# A helical minibinder against a coral Rho exchange factor

The target, from *Acropora digitifera* rho guanine nucleotide exchange factor 6-like isoform X1, is: MGLKPRQIVSWFVALGLLEQHQDTNDLELDSFLLDILKDGSLLCRLLNRLKPSTINKIYQERVTEEQRADNITSFLRACQELQLKDDEIFCPTDLDSPESFPRVLQTLDSLENVATGLCNILIETCSDKKSSSYKSIKTQPNQINFAKLSPT

The starting design, an 87-residue minibinder, is: LREAARRALRAIRNMTNAEGYYEAVDELREWRRFLREAEAAGADPDVIEDYRWELRLSKQQLKAAVQDLIEANPDSEEADFLRSLLQ

Predicted structure:
Amino acid sequence: MGLKPRQIVSWFVALGLLEQHQDTNDLELDSFLLDILKDGSLLCRLLNRLKPSTINKIYQERVTEEQRADNITSFLRACQELQLKDDEIFCPTDLDSPESFPRVLQTLDSLENVATGLCNILIETCSDKKSSSYKSIKTQPNQINFAKLSPT
Amino acid sequence: LREAARRALRAIRNMTNAEGYYEAVDELREWRRFLREAEAAGADPDVIEDYRWELRLSKQQLKAAVQDLIEANPDSEEADFLRSLLQ
Repeated sequence: MGLKPRQIVSWFVALGLLEQHQDTNDLELDSFLLDILKDGSLLCRLLNRLKPSTINKIYQERVTEEQRADNITSFLRACQELQLKDDEIFCPTDLDSPESFPRVLQTLDSLENVATGLCNILIETCSDKKSSSYKSIKTQPNQINFAKLSPT
Repeated sequence: LREAARRALRAIRNMTNAEGYYEAVDELREWRRFLREAEAAGADPDVIEDYRWELRLSKQQLKAAVQDLIEANPDSEEADFLRSLLQ
């Protein structure tokens, strides 16, 4: 069983792609998700948050039908480049109806699984128990370009 | 490697606009704690799974916060190093 619609919304919020929770009940989440995904721009932005510079051109704001097709094509092509299997990737018409939404969810679920990005090194910065430095830094957030000394 | 983690911490400390990163670290630590406590208490499997999802989200949010930090400080060796870690 893959990700549920509410989890997809939370995922998009965590990635900064969607603002904090709308007051949307669970029964309306499918149509909400299809609506925000339909022009393809959010899907392309998702890929760029998972792996920067994956999609070079994203059409946004008042997207024409041709631009929509380009967004969706770019997204689906990038999914193949990220090694998603063909049977995990939805087709463009799946964005047009609620009956096809499970296919869209399957692709998003597969993307979330492929999103390698648990950079263990960054996670280790949190596991390093120098926790007192967190509180200190929060109170003194300055010092621009202070140490351009050496990366060695 | 712990040396790379120390270098990443040093890089982030030297960059401006890092508040989002430190908030993400705080949330990651809280979800680790919540999950540990729930597992120790033998909480319902559905609760454990929900907490595992939140922990997974907090890790991705941390990565996103580092990406935002890099974009705010794009022309530095610190940013170049952090980019190499996000692959």

The site is largely helical. Binder helix 3 lies across target W11, A14 and E112 and reaches target R49 and L50, while helices 2 to 4 all meet the target stretch from I121 to S127. Every structure and effect reported here comes from computational prediction, not measurement. Each candidate alters the best binder so far, called the incumbent, and its changes carry forward only if it replaces that design.

## 1. R2S, A4W and W53L

Given R2S, A4W and W53L, the candidate is expected to fall far short of the starting design. In helix 1, R2 has no stable partner and A4 only grazes target I121, whereas W53 in helix 3 rests against target L3, Q7, W11 and E112. Losing that broad ring is a plausible cause, but the changes come together and the candidate cannot be placed reliably.

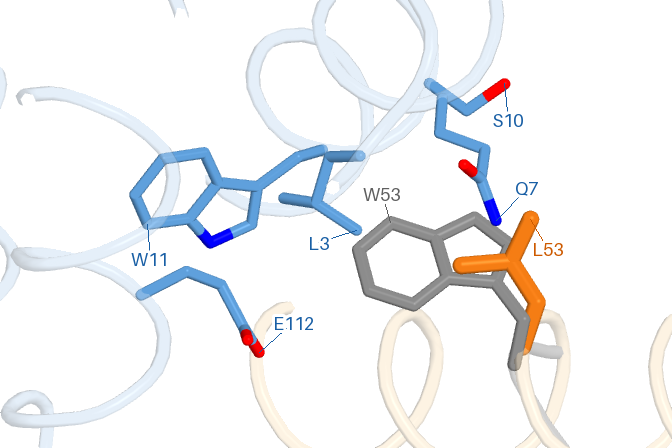
W53L overlaid on the earlier pose, with the old side chain gray, the new one orange, and target L3, Q7, S10, W11 and E112 blue. Only one of the repeated predictions is pictured each time, with dashes for its possible hydrogen bonds; a bond that most other predictions lack is treated as absent in the text.

## 2. N14Q and E27R

With N14Q and E27R, predicted binding is stronger, and the candidate becomes the incumbent. Neither position, in helices 1 and 2 respectively, holds a consistent contact before or after. The binder shifts, bringing A5 against target E124 and L86 against target P52, so the benefit may be indirect.

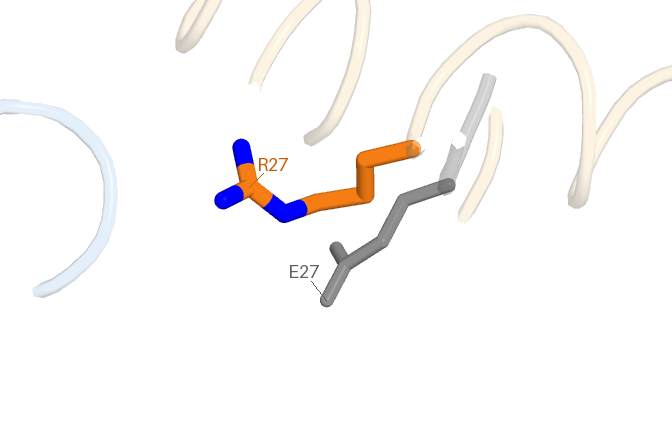
E27R, with no target residue near enough to draw.

## 3. E30Y and K63H

For E30Y and K63H, the prediction is better binding, and both are kept. In helix 3, K63 only brushes the target, but histidine settles against target L50, C119 and L122 and hydrogen-bonds to the L50 backbone. Y30 in helix 2 finds no stable partner, making the compact histidine ring the likelier contributor.

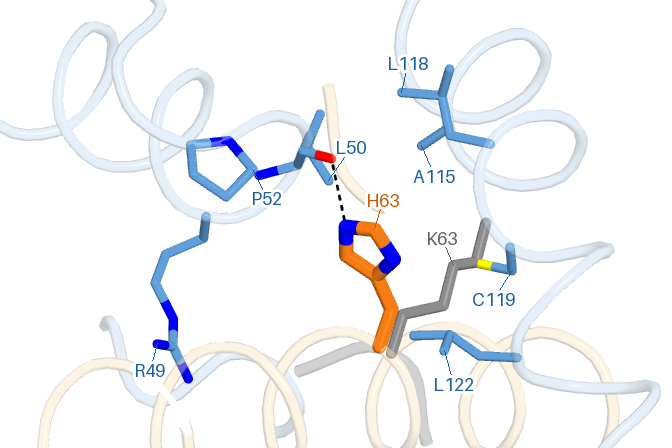
K63H among target L50, L118, C119 and L122.

## 4. D26E, Y30E and A64Y

Given D26E, Y30E and A64Y, the candidate is expected to roughly equal the incumbent, which stays. In helix 2, E26 reaches target Y134 and E30 hydrogen-bonds to target S136, while Y64 in helix 3 covers target L15, R49 and L50. As the binder moves, its Q67 leaves target N48 and R49, perhaps cancelling these gains.

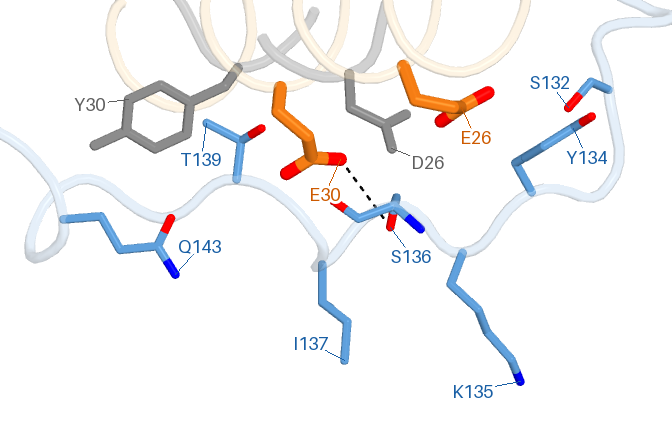
D26E and Y30E near target Y134, S136 and T139.

## 5. Q60F

In the Q60F candidate, modelled binding is stronger, giving a new incumbent. The glutamine, in helix 3, hydrogen-bonds to target W11 and E112. Phenylalanine gives up those bonds and fills a pocket lined by target W11, L50, E112, A115, T116 and C119. This isolated change suggests that the pocket rewards broad nonpolar contact more than an amide's hydrogen bonds.

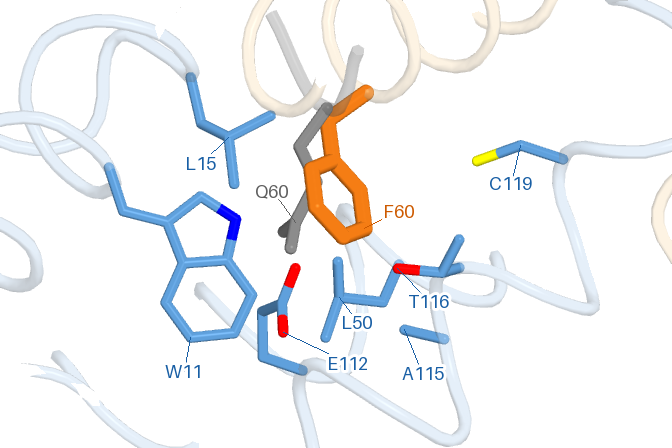
Q60F among target W11, L50, E112, A115 and C119.

## 6. R27N and F60N

For R27N and F60N, the prediction is worse binding. Position 27 has no lasting contact in either form. N60 hydrogen-bonds to target W11 but no longer lies against target L50, A115 or C119, so a short polar side chain probably leaves the pocket underfilled.

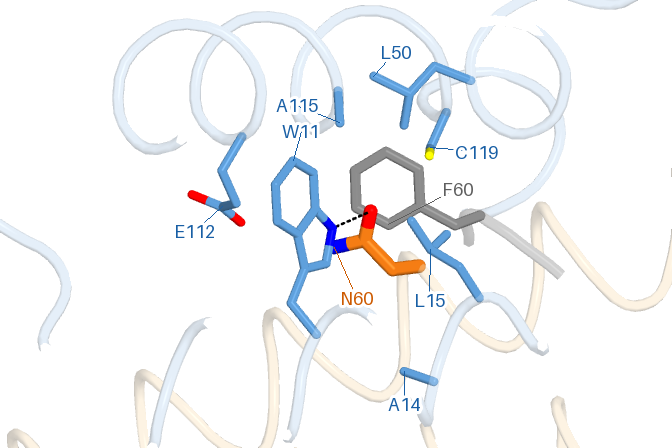
F60N near target W11, L15, L50 and A115.

## 7. A5Q and W53H

Given A5Q and W53H, binding is expected to fall far below the incumbent's. Position 5 in helix 1 trades target E124 for T125. H53 still touches target L3 and Q7 and hydrogen-bonds to target E112, but loses target W11. The smaller ring may be unable to span this surface, although A5Q could share responsibility.

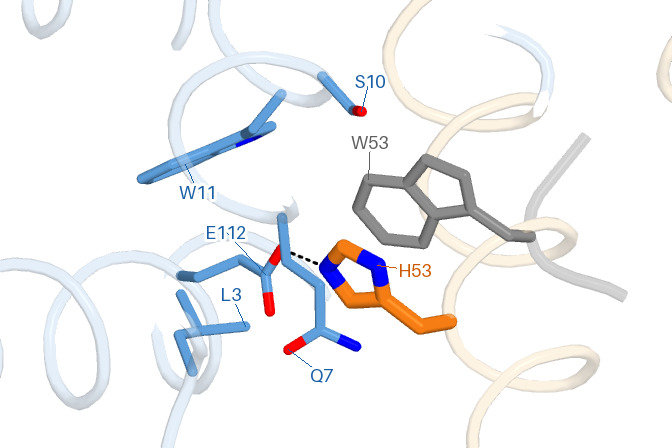
W53H beside target L3, Q7, W11 and E112.

## 8. E54A and F60L

With E54A and F60L, computed binding is weaker than the incumbent's. Alanine removes only a glancing contact between helix 3 and target F146. L60 retains target W11, E112 and A115 but loses L50, T116 and C119, suggesting that hydrophobicity is insufficient without a ring's reach.

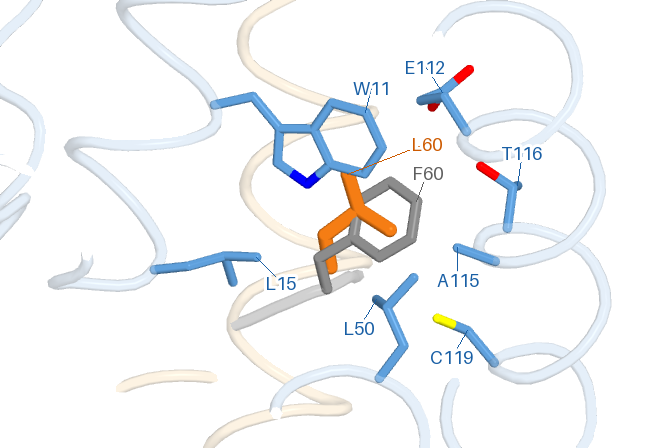
F60L among target W11, L50, A115 and C119.

## 9. F60Y and H63Y

For F60Y and H63Y, the prediction is little difference, and neither is kept. Y60 occupies the pocket and adds hydrogen bonding to target E112. Y63 preserves the bond to the target L50 backbone and contact with target C119 and L122. Both positions appear to accept another aromatic ring.

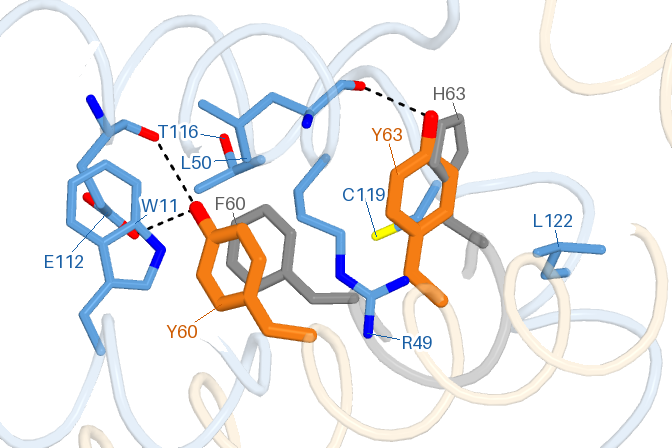
F60Y and H63Y with target W11, L50, E112 and L122.

## 10. F60R and Q61E

Given F60R and Q61E, the candidate is expected to bind far less well. In the incumbent, F60 fills the pocket and its neighbour Q61 hydrogen-bonds to the backbone of target A14. No dependable arrangement emerges for the candidate. Burying arginine's charge among nonpolar residues is a likely cost, though this pair cannot separate the changes.

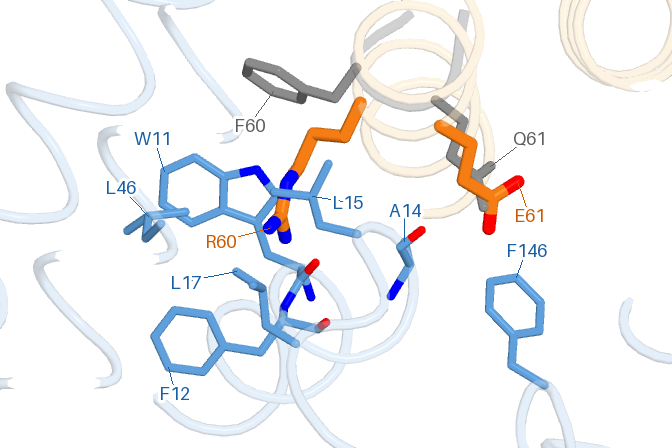
F60R and Q61E overlaid on the earlier pose, near target W11, A14 and L15.

## 11. L28H, W31Y and L57A

With L28H, W31Y and L57A, predicted binding is weaker. In helix 2, H28 sits more fully against target I123 and C126, and position 31 remains without a regular partner. In helix 3, L57 covers target S10, W11 and A14, whereas alanine scarcely reaches A14. That lost hydrophobic coverage may outweigh the added contact.

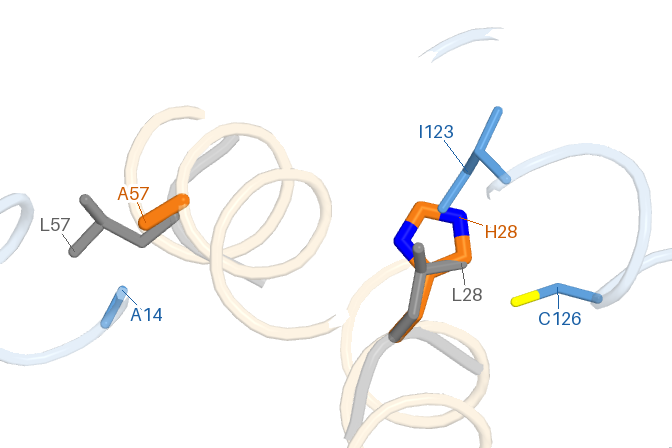
L57A and L28H with target A14, I123 and C126, the old binder overlaid on the new pose.

## 12. W31F, L57I and H63K

For W31F, L57I and H63K, the prediction is much worse binding. Position 31 stays unengaged, and I57 keeps leucine's partners. K63 retains the bond to the target L50 backbone but loses target L122, while binder F60 slips away from target C119. Removing the ring at 63 may contribute, but the contacts do not fully explain so large a drop.

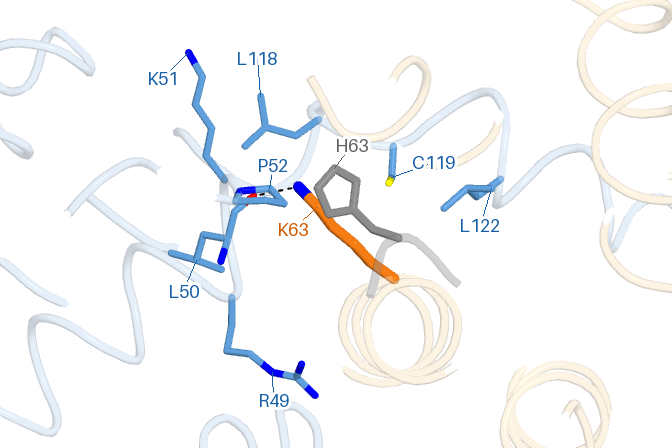
H63K near target L50, C119 and L122.

## 13. V25A, K59A and Q61E

Given V25A, K59A and Q61E, the candidate is expected to surpass the incumbent, and replaces it. A25 in helix 2 largely withdraws from target C126, while binder R29 settles against target C126 and K130. In helix 3, A59 still meets target I123, and E61 touches target A14 without the former hydrogen bond. No single change clearly explains the gain, but tolerance of E61 points toward F60R as the liability in candidate 10.

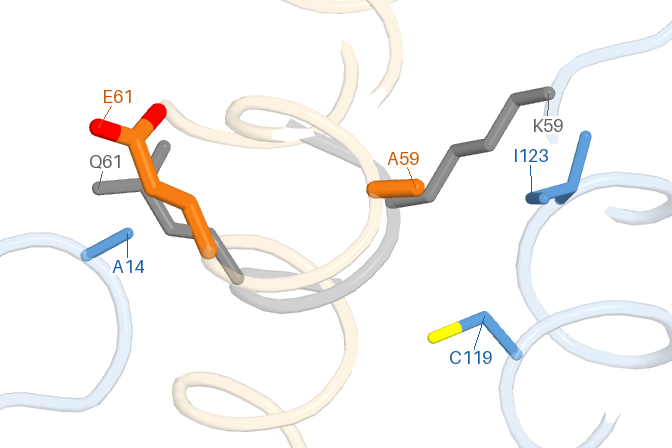
K59A and Q61E with target A14, C119 and I123.

## 14. A25R and L85E

With A25R and L85E, modelled binding is about as strong as before, so the incumbent stands. The long R25 side chain restores contact with target C126, while E85 in helix 4 loses most of leucine's contact with target I121. These effects may offset each other, or both may be small.

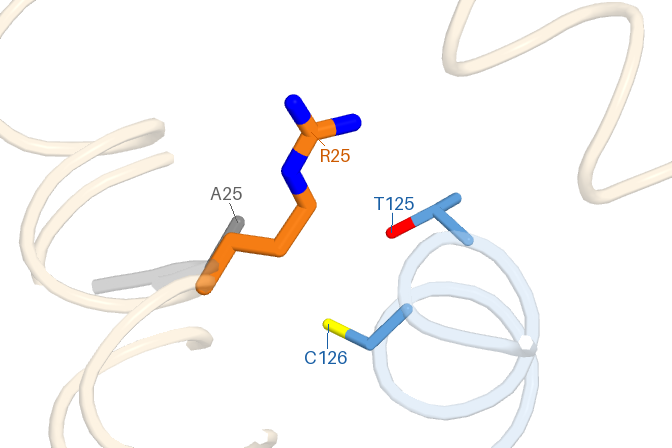
A25R beside target T125 and C126.

## 15. R2K

For R2K, the prediction is no appreciable difference, and arginine stays. R2 lies against target E124, which lysine only skims. With the positive charge conserved, close contact here seems to matter little.

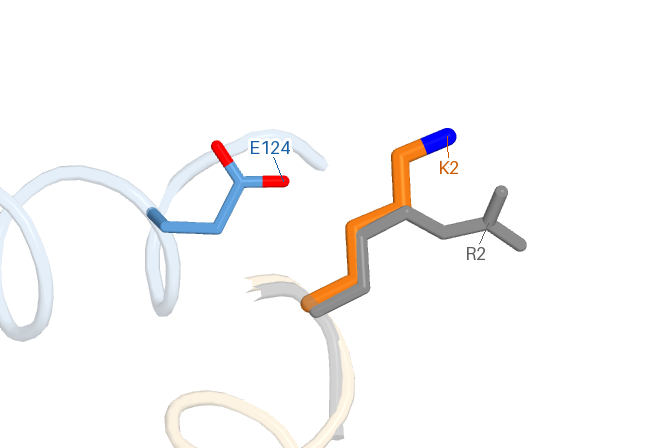
R2K beside target E124.

## 16. D26Q and A59F

Given D26Q and A59F, the candidate is expected to roughly match the incumbent and is set aside. Q26 loses aspartate's hydrogen bonds to target S132 and S133, while F59 reaches target C119 as well as I123. Added nonpolar contact may compensate for the looser hold on the target loop.

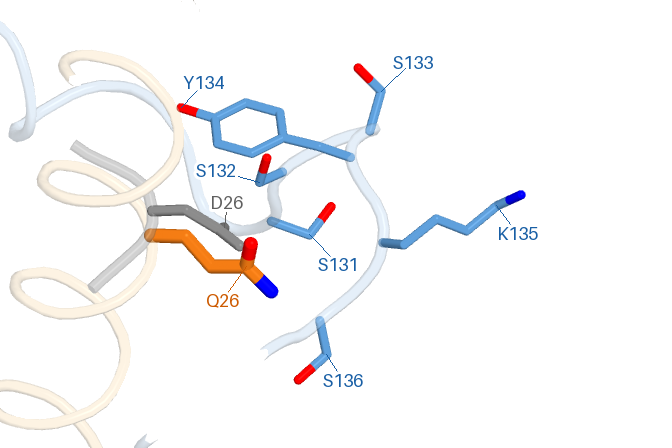
D26Q near target S132, S133, K135 and S136.

## 17. R27N, F34R and F60Y

With R27N, F34R and F60Y, computed binding is essentially unchanged, and the incumbent remains. In helix 2, N27 loses arginine's contact with target Y134, and position 34 stays marginal. Y60 keeps phenylalanine's partners and adds hydrogen bonds to target E112 and T116, again suggesting that the ring is what matters.

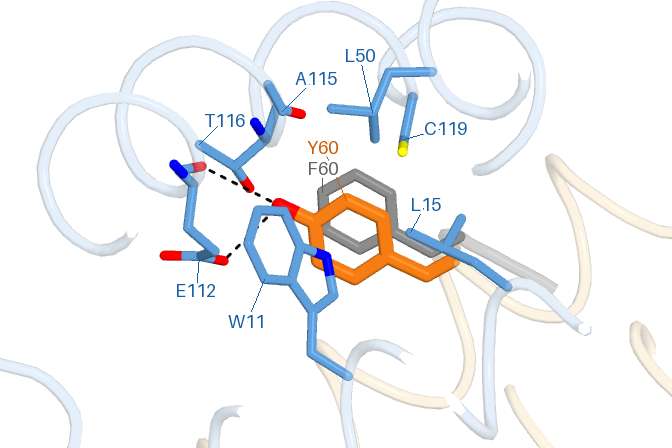
F60Y among target W11, L50, E112 and T116.

## 18. E54D

For E54D, the prediction is similar binding, and the change is not adopted. Both acids form a salt bridge with target K138, which apparently tolerates the shorter side chain.

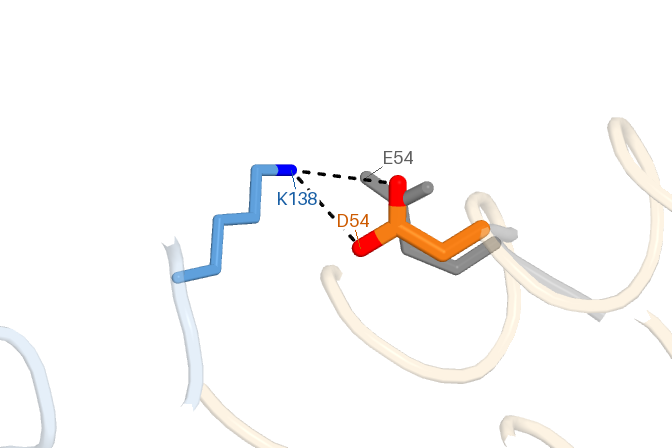
E54D beside target K138.

## The resulting design and the target's preferences

The best design is candidate 13, predicted to bind far better than the start. It carries N14Q, V25A, E27R, E30Y, K59A, Q60F, Q61E and K63H.

Its sequence is: LREAARRALRAIRQMTNAEGYYEAADRLRYWRRFLREAEAAGADPDVIEDYRWELRLSAFELHAAVQDLIEANPDSEEADFLRSLLQ

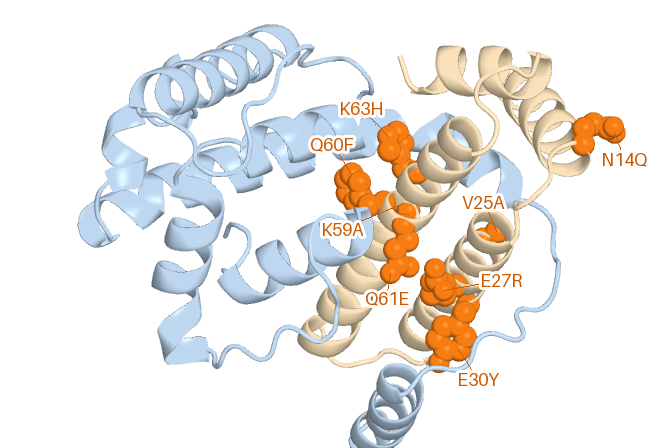
The final complex, with the target pale blue, the binder pale orange, and side chains that differ from the start as orange spheres.

The predictions favor an interface carried by binder helix 3. The clearest preference is for phenylalanine or tyrosine at position 60, in the pocket between target W11, L50, A115 and C119. Evidence from combined changes also supports tryptophan at 53 and leucine at 57, both against target W11, and a histidine or tyrosine ring at 63, beside target L50 and C119.

Around this core, binder R56 and D68 form salt bridges with target E112 and R49, respectively, and binder L62 and V66 cover target L122, although none of these is varied. Binder positions 2, 25, 26, 54, 59 and 85 appear more permissive.

The predictions argue against smaller side chains at 53 and 57, lysine at 63, and amide, aliphatic or positively charged residues at 60. They favor keeping the target's nonpolar surface covered over exchanging that coverage for hydrogen bonds.